# Side-chain requirements of a minibinder against a DinB-like protein

The target is a DinB-like domain-containing protein from Actinomycetes, possibly a single domain of it, with the sequence: MTVTAEAPAQPLTTHFLHHFDLAYGMVLELAEDFDNETARLAPAPHKPLVWFLGHLICATDYFSTLHQGTESLVTEEFSRHYAGNDNNDWSWGPSLAEMIELYQQVHARMRAFVAGLRPEDLDSESPLEPFGDDRLKNLGKALSIIQMHDAYHCGQIGCLRVALGKPVPF

The starting design is a 78-residue minibinder with the sequence: SKYNGLLEKLKKALLRAAKKNGGSEPLKNMAKEVQMAIDDPDVTDEEVKDVIRKILAILLLMGGDDKEVPDVIHDILS

Here is the predicted structure of the unmutated complex.
């Protein structure tokens, strides 16, 4: 008589999916009490919320285009304003509502990609590896980096909120 | 390629950024990849832009406050 084995531990891809959803939800929560005008406030030395959203959008979009071969969801002009530590004109760009919608679109595409991964896919070559950073060597390491990148910027948004006199919900 | 002037500028900016960052091996390796594009007589415009987008993606993910490299990248991509 065969005894039914216990269910296996959740695969690492399930943990990546959870962490991406967690970071996404945290960004939305941190942004909830902004409007289009307050989203552009940048008390020194902080970047404004629209920069953080645009930066996260660009990072997620480029990750997906490179690893999935999909077309970019952002224009080159959008990328020039938000992909980097440039001193941008913070009045430029889509409305806060449009930025949130675009962030939802890039997240949904990333989520679908991660949800379709098998655990063995994490050892596959990342297009970013040839530049010699071991943290980007394979897909699993690249996913770890963009996950950490999202959390890092959530912390910075928390600092911005304090500077604006807003509560930090964690 | 028609981008070789901007690619030389980008290579120099990457090497300056590497120097500012303790001789960063990733930044030096990016400069080597840019040099390979400069040296390739058969490189296409899209192949150049692909290298540049990969460099931009890495810089987005790894942070830093260098402005010169992103500025040159966006000039190439324009």
């Amino acid at each position: 008589m065969t005894v039914t084995a216990e269910a296996p531990a959740q695969p690492l891809t399930t943990h990546f999916l959870h962490h991406f959803d967690l970071a996404y939800g945290m960004v939305l929560e941190l942004a909830e009490d902004f409007d289009n005008e307050t989203a552009r406030l940048a008390p020194a030395p902080h970047k404004p919320l629209v920069w953080f959203l645009g930066h996260l959008i660009c990072a997620t979009d480029y990750f997906s285009t490179l690893h999935q071969g999909t077309e970019s969801l952002v224009t080159e002009e959008f990328s020039r304003h938000y992909a980097g530590n440039d001193n941008n004109d913070w009045s430029w760009g889509p409305s806060l509502a449009e930025m949130i919608e675009l962030y939802q679109q890039v997240h949904a595409r990333m989520r679908a990609f991660v949800a379709g991964l098998r655990p063995e896919d994490l050892d596959s070559e990342s297009p970013l590896e040839p530049f010699g950073d071991d943290r980007l060597k394979n897909l699993g390491k690249a996913l770890s980096i963009i996950q950490m990148h999202d959390a890092y910027h959530c912390g910075q948004i928390g600092c911005l909120r304090v500077a604006l006199g807003k509560p930090v919900p964690f | 390629s028609k981008y070789n002037g901007l690619l030389e500028k980008l290579k120099k900016a990457l090497l300056r950024a590497a120097k500012k960052n303790g001789g960063s091996e990733p930044l030096k390796n990016m400069a080597k990849e840019v040099q390979m594009a400069i040296d390739d007589p058969d490189v296409t415009d899209e192949e150049v832009k692909d290298v540049i987008r990969k460099i931009l993606a890495i810089l987005l993910l790894m942070g830093g406050d260098d402005k010169e490299v992103p500025d040159v990248i966006h000039d190439i991509l324009s």

The site combines helices and loops of the target. On one side, target F131 is surrounded by side chains from binder helices 2 and 3, with target L128, D133 and L136 nearby. In the middle, binder helix 3 lies against target H55, C58, Y62, L66, I145, I146 and H149. On the other side, binder helix 4 meets target E76, S79 and R80, which lead into the target's A83–N85 loop.

All structures and effects described here come from comparing computed models, and none has been measured. Each design carries one substitution and is compared with the parent, the best design up to that point. Target residues are labelled as such, and all others belong to the binder.

## The flanks of the interface

The first design introduces P70W in helix 4, where the proline makes no lasting contact with the target. Given this substitution, predicted binding rises sharply, and the design becomes the parent. The tryptophan rests against target A83, G84 and D86, while H74 and S78 gain contact with target E76, although L56 and L60 give up some contacts. The benefit probably comes from a side chain long enough to reach the target loop, and perhaps also from removing a proline from a helix.

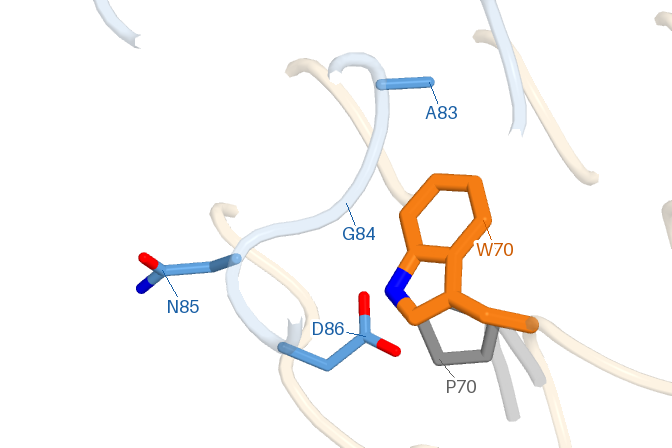
P70W beside target A83, G84, N85 and D86, with the old side chain in gray, the new one in orange and target residues in blue. Dashes in these pictures mark polar contacts in a single prediction; only those that persist from model to model count as bonds in the text.

M30W replaces a helix 2 methionine that lies against target F131. With it installed, the design is expected to be an inferior binder, and M30 stays. The tryptophan touches the same phenylalanine and finds no new partner, while N29 loses a hydrogen bond to the backbone of target F131. A rigid, bulky ring may fit this crowded spot less well than a flexible chain.

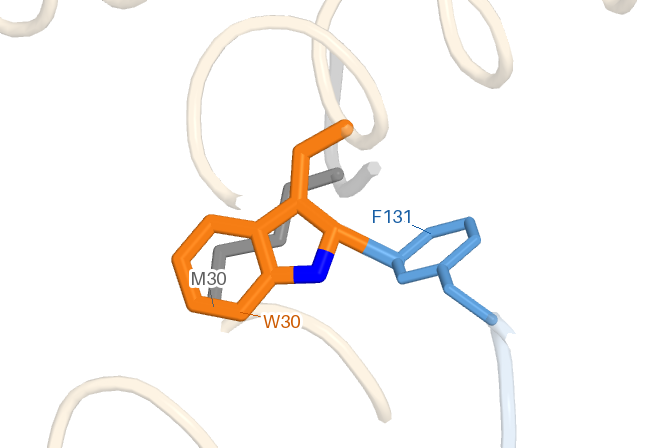
M30W beside target F131.

S78N alters the C-terminal serine, which contacts target E76. This variant is set aside, as it is predicted to bind worse. The asparagine only grazes target E76, and H74 loses both its contact with that residue and a hydrogen bond to the backbone of target R80. The larger amide may unsettle the way the end of helix 4 sits.

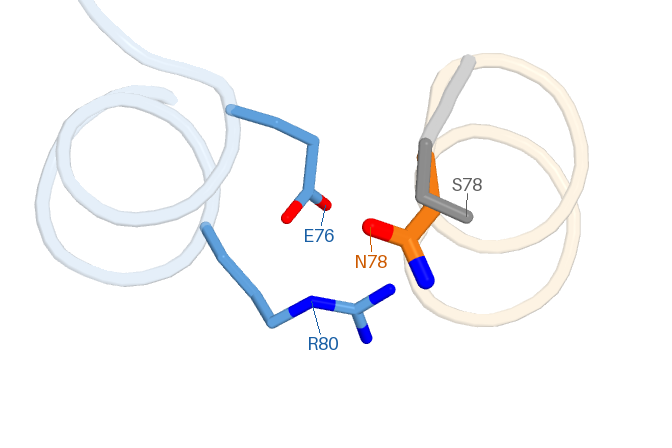
S78N with target E76 and R80.

D65Y falls in the loop after helix 3, where the aspartate touches target N85. Modelled binding drops, so the parent is retained. The tyrosine hydrogen-bonds to target H55 and lies against target G84 and N85, while helix 2 contacts shift toward target G132 and H74 loses its bond to the backbone of target R80. These distant changes may outweigh the local gains, but the contacts do not clearly explain the result.

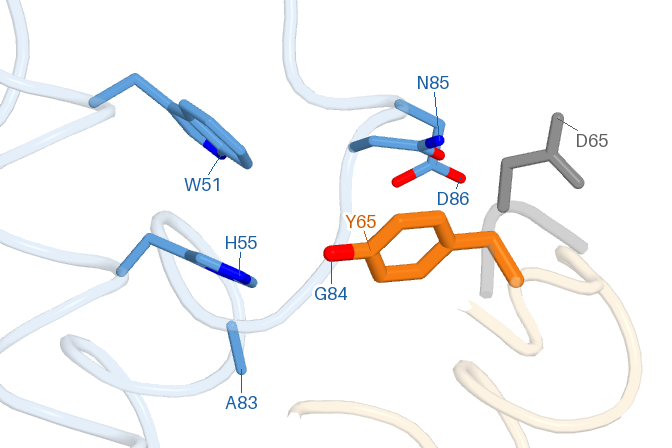
D65Y among target W51, H55, A83, G84, N85 and D86.

## Around target R80 and F131

H74Q replaces a helix 4 histidine that contacts target E76, S79 and R80 and forms hydrogen bonds with the latter two. With glutamine installed, the design is predicted to be a far inferior binder, and it is not kept. Q74 merely rests against target R80, and the salt bridge from D75 to that arginine disappears. The compact imidazole ring seems to combine packing and hydrogen bonding in a geometry that a flexible amide cannot reproduce.

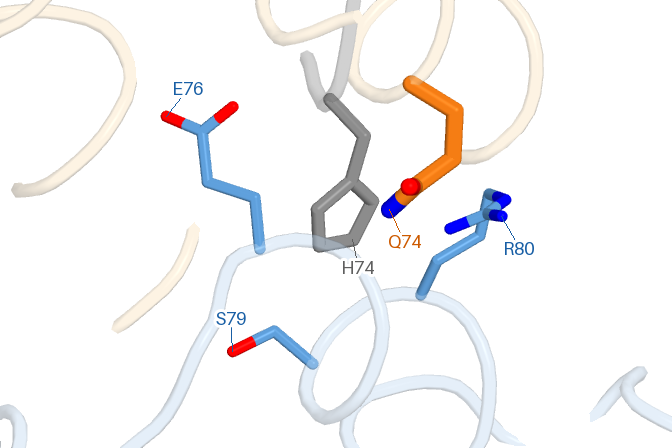
H74Q with target E76, S79 and R80.

D75L exchanges the aspartate of that salt bridge to target R80 for a leucine. The variant shows no real gain or loss in computed binding, and the parent stands. Leucine makes no persistent target contact, and H74 loses its hydrogen bond to target S79, though V51 and L60 gain contacts elsewhere. The salt bridge appears dispensable, so its loss alone is unlikely to explain the effect of H74Q.

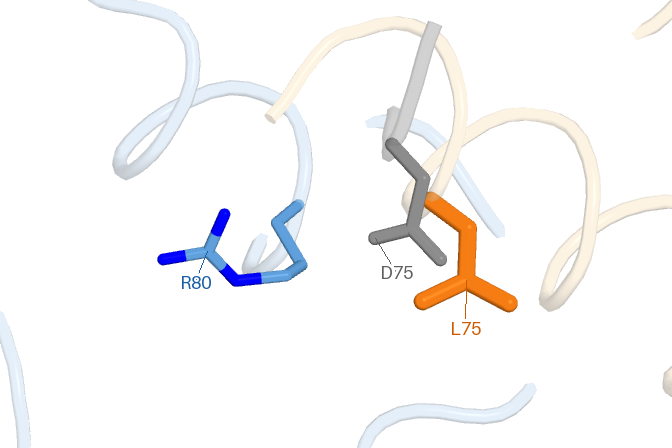
D75L beside target R80.

N29L changes a helix 2 asparagine that touches target F131 and hydrogen-bonds to its backbone. Predicted binding stays level, and N29 is retained. The leucine side chain cannot form that bond, but it lies against target F131 and G132. Nonpolar contact plausibly makes up for the polar interaction.

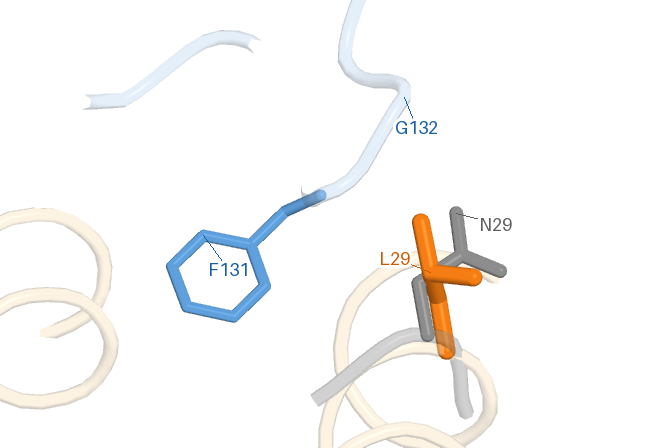
N29L with target F131 and G132.

H74Y returns to the histidine that engages target E76, S79 and R80. With tyrosine installed, the design is modelled as an inferior binder, and histidine remains. Y74 contacts target S79 and R80 and bonds to the backbone of target S79, but the contact with target E76, the hydrogen bonds with target R80 and the D75 salt bridge are gone. The penalty is smaller than for glutamine, suggesting that another polar ring recovers part of the histidine's role.

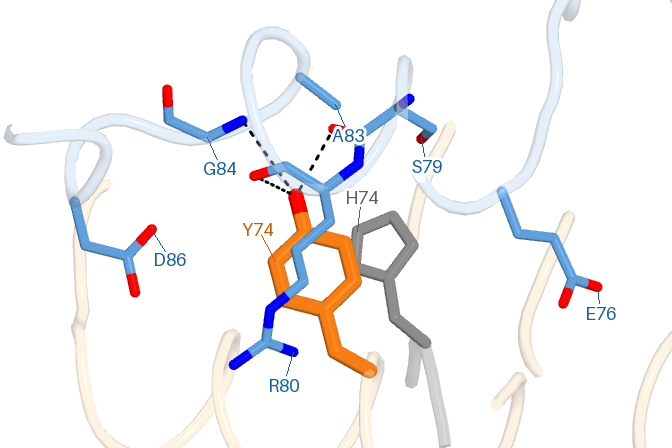
H74Y among target E76, S79, R80, A83, G84 and D86.

I58Y lies in helix 3, where the isoleucine sits against target L128, F131 and L136. This variant is predicted to bind better and is kept, making P70W/I58Y the parent. The tyrosine leaves target L128 but still touches target F131 and L136, and it reaches target D133 with a hydrogen bond. L60 also regains its contact with target Y62 and its backbone bond to target H149. Tyrosine probably suits this hydrophobic patch with an acidic rim because it offers both a ring and a hydroxyl.

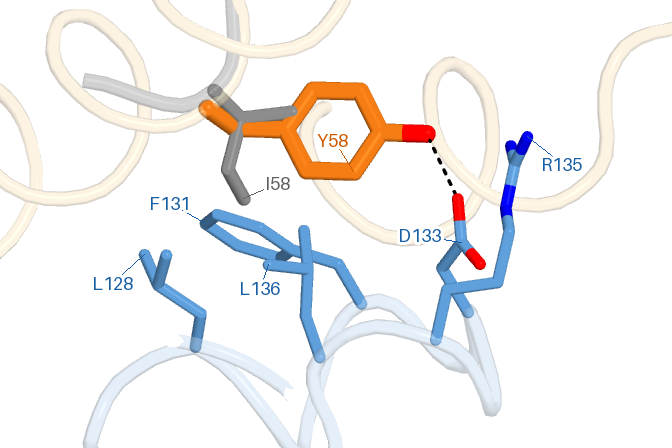
I58Y among target L128, F131, D133, R135 and L136.

E25T alters a helix 2 glutamate that only brushes target F131. Computed binding holds steady, and the substitution is not carried forward. Threonine is just as marginal a contact, so this position probably lies too far toward the edge for the change in size and charge to matter.

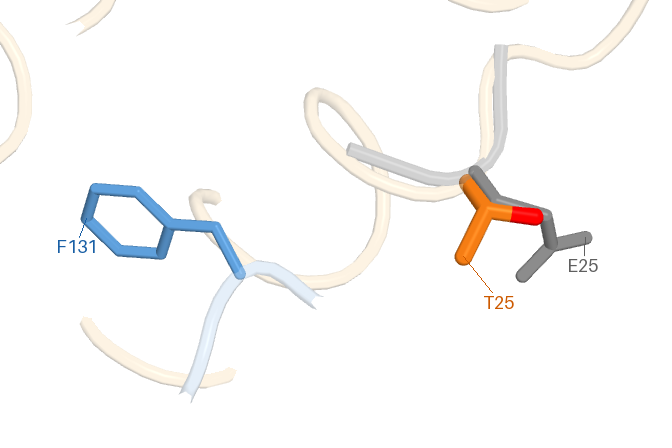
E25T near target F131.

L77T replaces a leucine at the end of helix 4 that is in slight contact with target E76. With it installed, the design is expected to be an equivalent binder, leaving the parent unchanged. Threonine settles against target E76 and its backbone bonds to target R80, while hydrogen bonds from L60 to target H149 and from H74 to the backbone of target S79 are lost. The gains and losses may simply cancel.

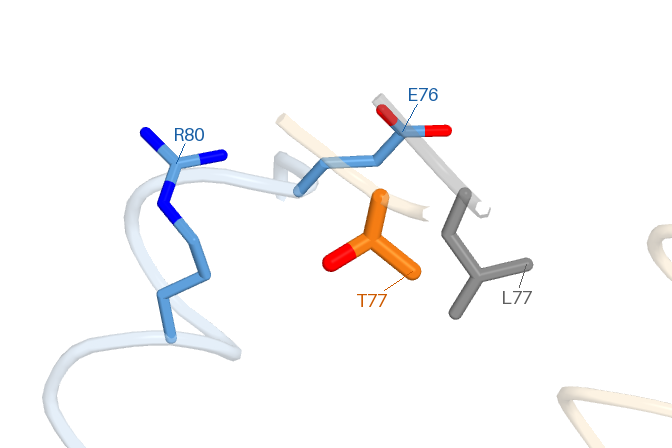
L77T with target E76 and R80.

## Helix 3 and its surroundings

M62N changes a helix 3 methionine that lies on target L136. The variant brings neither gain nor loss in predicted binding, and M62 stays. Asparagine instead hydrogen-bonds to target R135, and the contacts of L60 rearrange. With both a nonpolar and a charged partner within reach, the position seems to accept either kind of side chain.

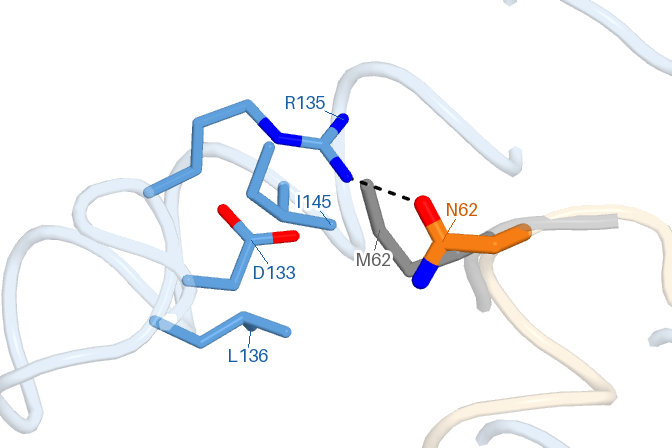
M62N among target D133, R135, L136 and I145.

K54R replaces a helix 3 lysine that stretches along target L66, P127, L128 and F131. Modelled binding is essentially unchanged, and the lysine is retained. Arginine touches the same residues. As these partners are all nonpolar, the aliphatic stem common to both side chains probably matters more than the charged tip.

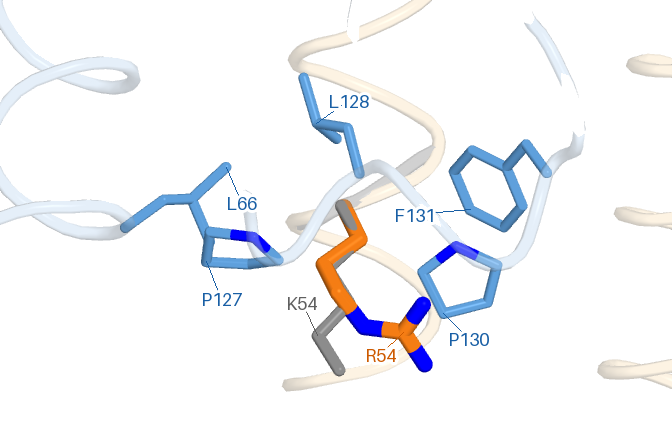
K54R among target L66, P127, L128, P130 and F131.

L60T sits in the middle of the site, where the leucine contacts target H55, C58, Y62 and A83 and its backbone bonds to target H149. With threonine installed, the design is predicted to be a superior binder, and P70W/I58Y/L60T becomes the parent. T60 lies against target C58, A59, Y62 and A83, and its backbone now bonds to both target H55 and H149. The smaller side chain may let the main chain approach the histidines more favorably while preserving most of the packing.

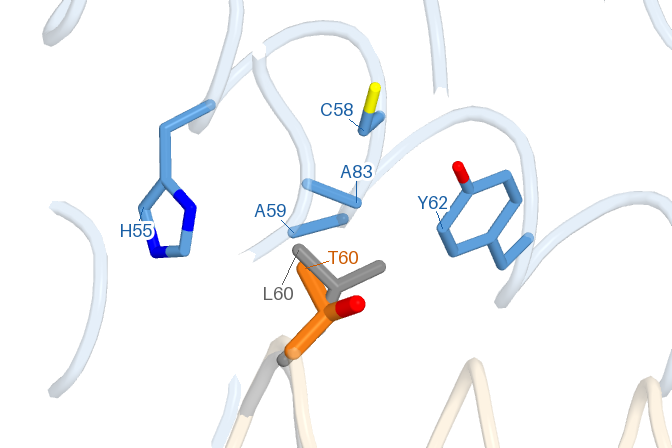
L60T among target H55, C58, A59, Y62 and A83.

G64E adds a side chain in the loop after helix 3, where glycine scarcely reaches target N85. The variant is computed to bind about as well as the parent and is not adopted. Glutamate likewise only skims target N85, and M62 loses contact with target I145. The added charge apparently finds no partner.

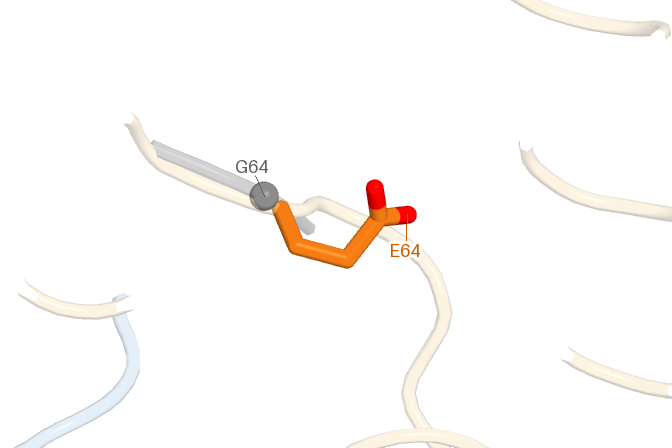
G64E, with no target residue close enough to be drawn.

W70M revisits the helix 4 tryptophan, which in this parent rests on target A83 and G84. Predicted binding stays level, and W70 remains. Methionine keeps the contact with target A83 but not with target G84. The earlier benefit of P70W therefore probably reflects reaching target A83, removing the proline, or both, more than any special property of the indole ring.

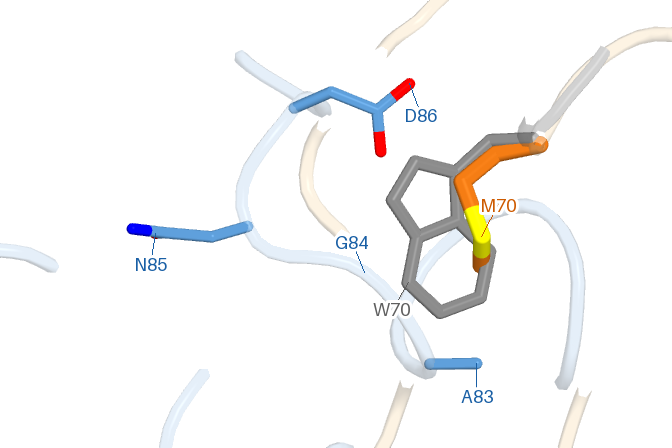
W70M beside target A83, G84, N85 and D86.

L56F enlarges a helix 3 leucine that leans on target Y62. With it installed, the design is expected to be a far inferior binder, and L56 is kept. Phenylalanine touches target S79 and A83 as well as target Y62, but T60 loses its contacts with target Y62 and A83. The ring likely crowds the space that the two positions share and disturbs the seating of helix 3.

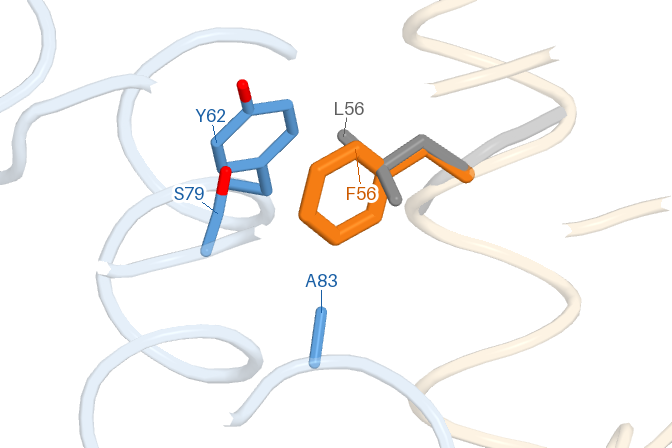
L56F with target Y62, S79 and A83.

## The interface as a whole

The best design of the series is P70W/I58Y/L60T, which is predicted to bind far better than the starting design and has a confidently modelled interface. Its sequence is: SKYNGLLEKLKKALLRAAKKNGGSEPLKNMAKEVQMAIDDPDVTDEEVKDVIRKILAYLTLMGGDDKEVWDVIHDILS

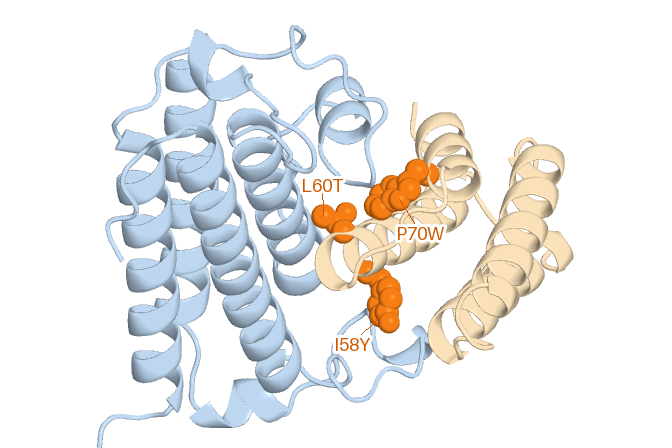
The whole final complex, with the target in pale blue, the binder in pale orange and the side chains of P70W/I58Y/L60T as orange spheres.

The predictions favor a binder that seats helix 3 closely across the middle of the site. This calls for leucine at position 56 against target Y62 and a compact threonine at 60, whose backbone meets target H55 and H149. At 58 they favor tyrosine, which covers target F131 and L136 while bonding to target D133. M30 and a long side chain at 54, either lysine or arginine, help enclose target F131. E33, I55, A57 and L61 also line the interface, but their preferences are untested.

On helix 4, the models favor histidine at 74 against target S79 and R80, a sizeable nonpolar residue such as tryptophan or methionine at 70 against target A83, and serine over asparagine at 78. Positions 25, 29, 62, 64, 75 and 77 each tolerate the one alternative tried. The predictions argue against proline at 70, glutamine or tyrosine at 74, and the aromatic replacements at 30, 65 and especially 56, where touching more of the target comes at the expense of a neighbor's contacts.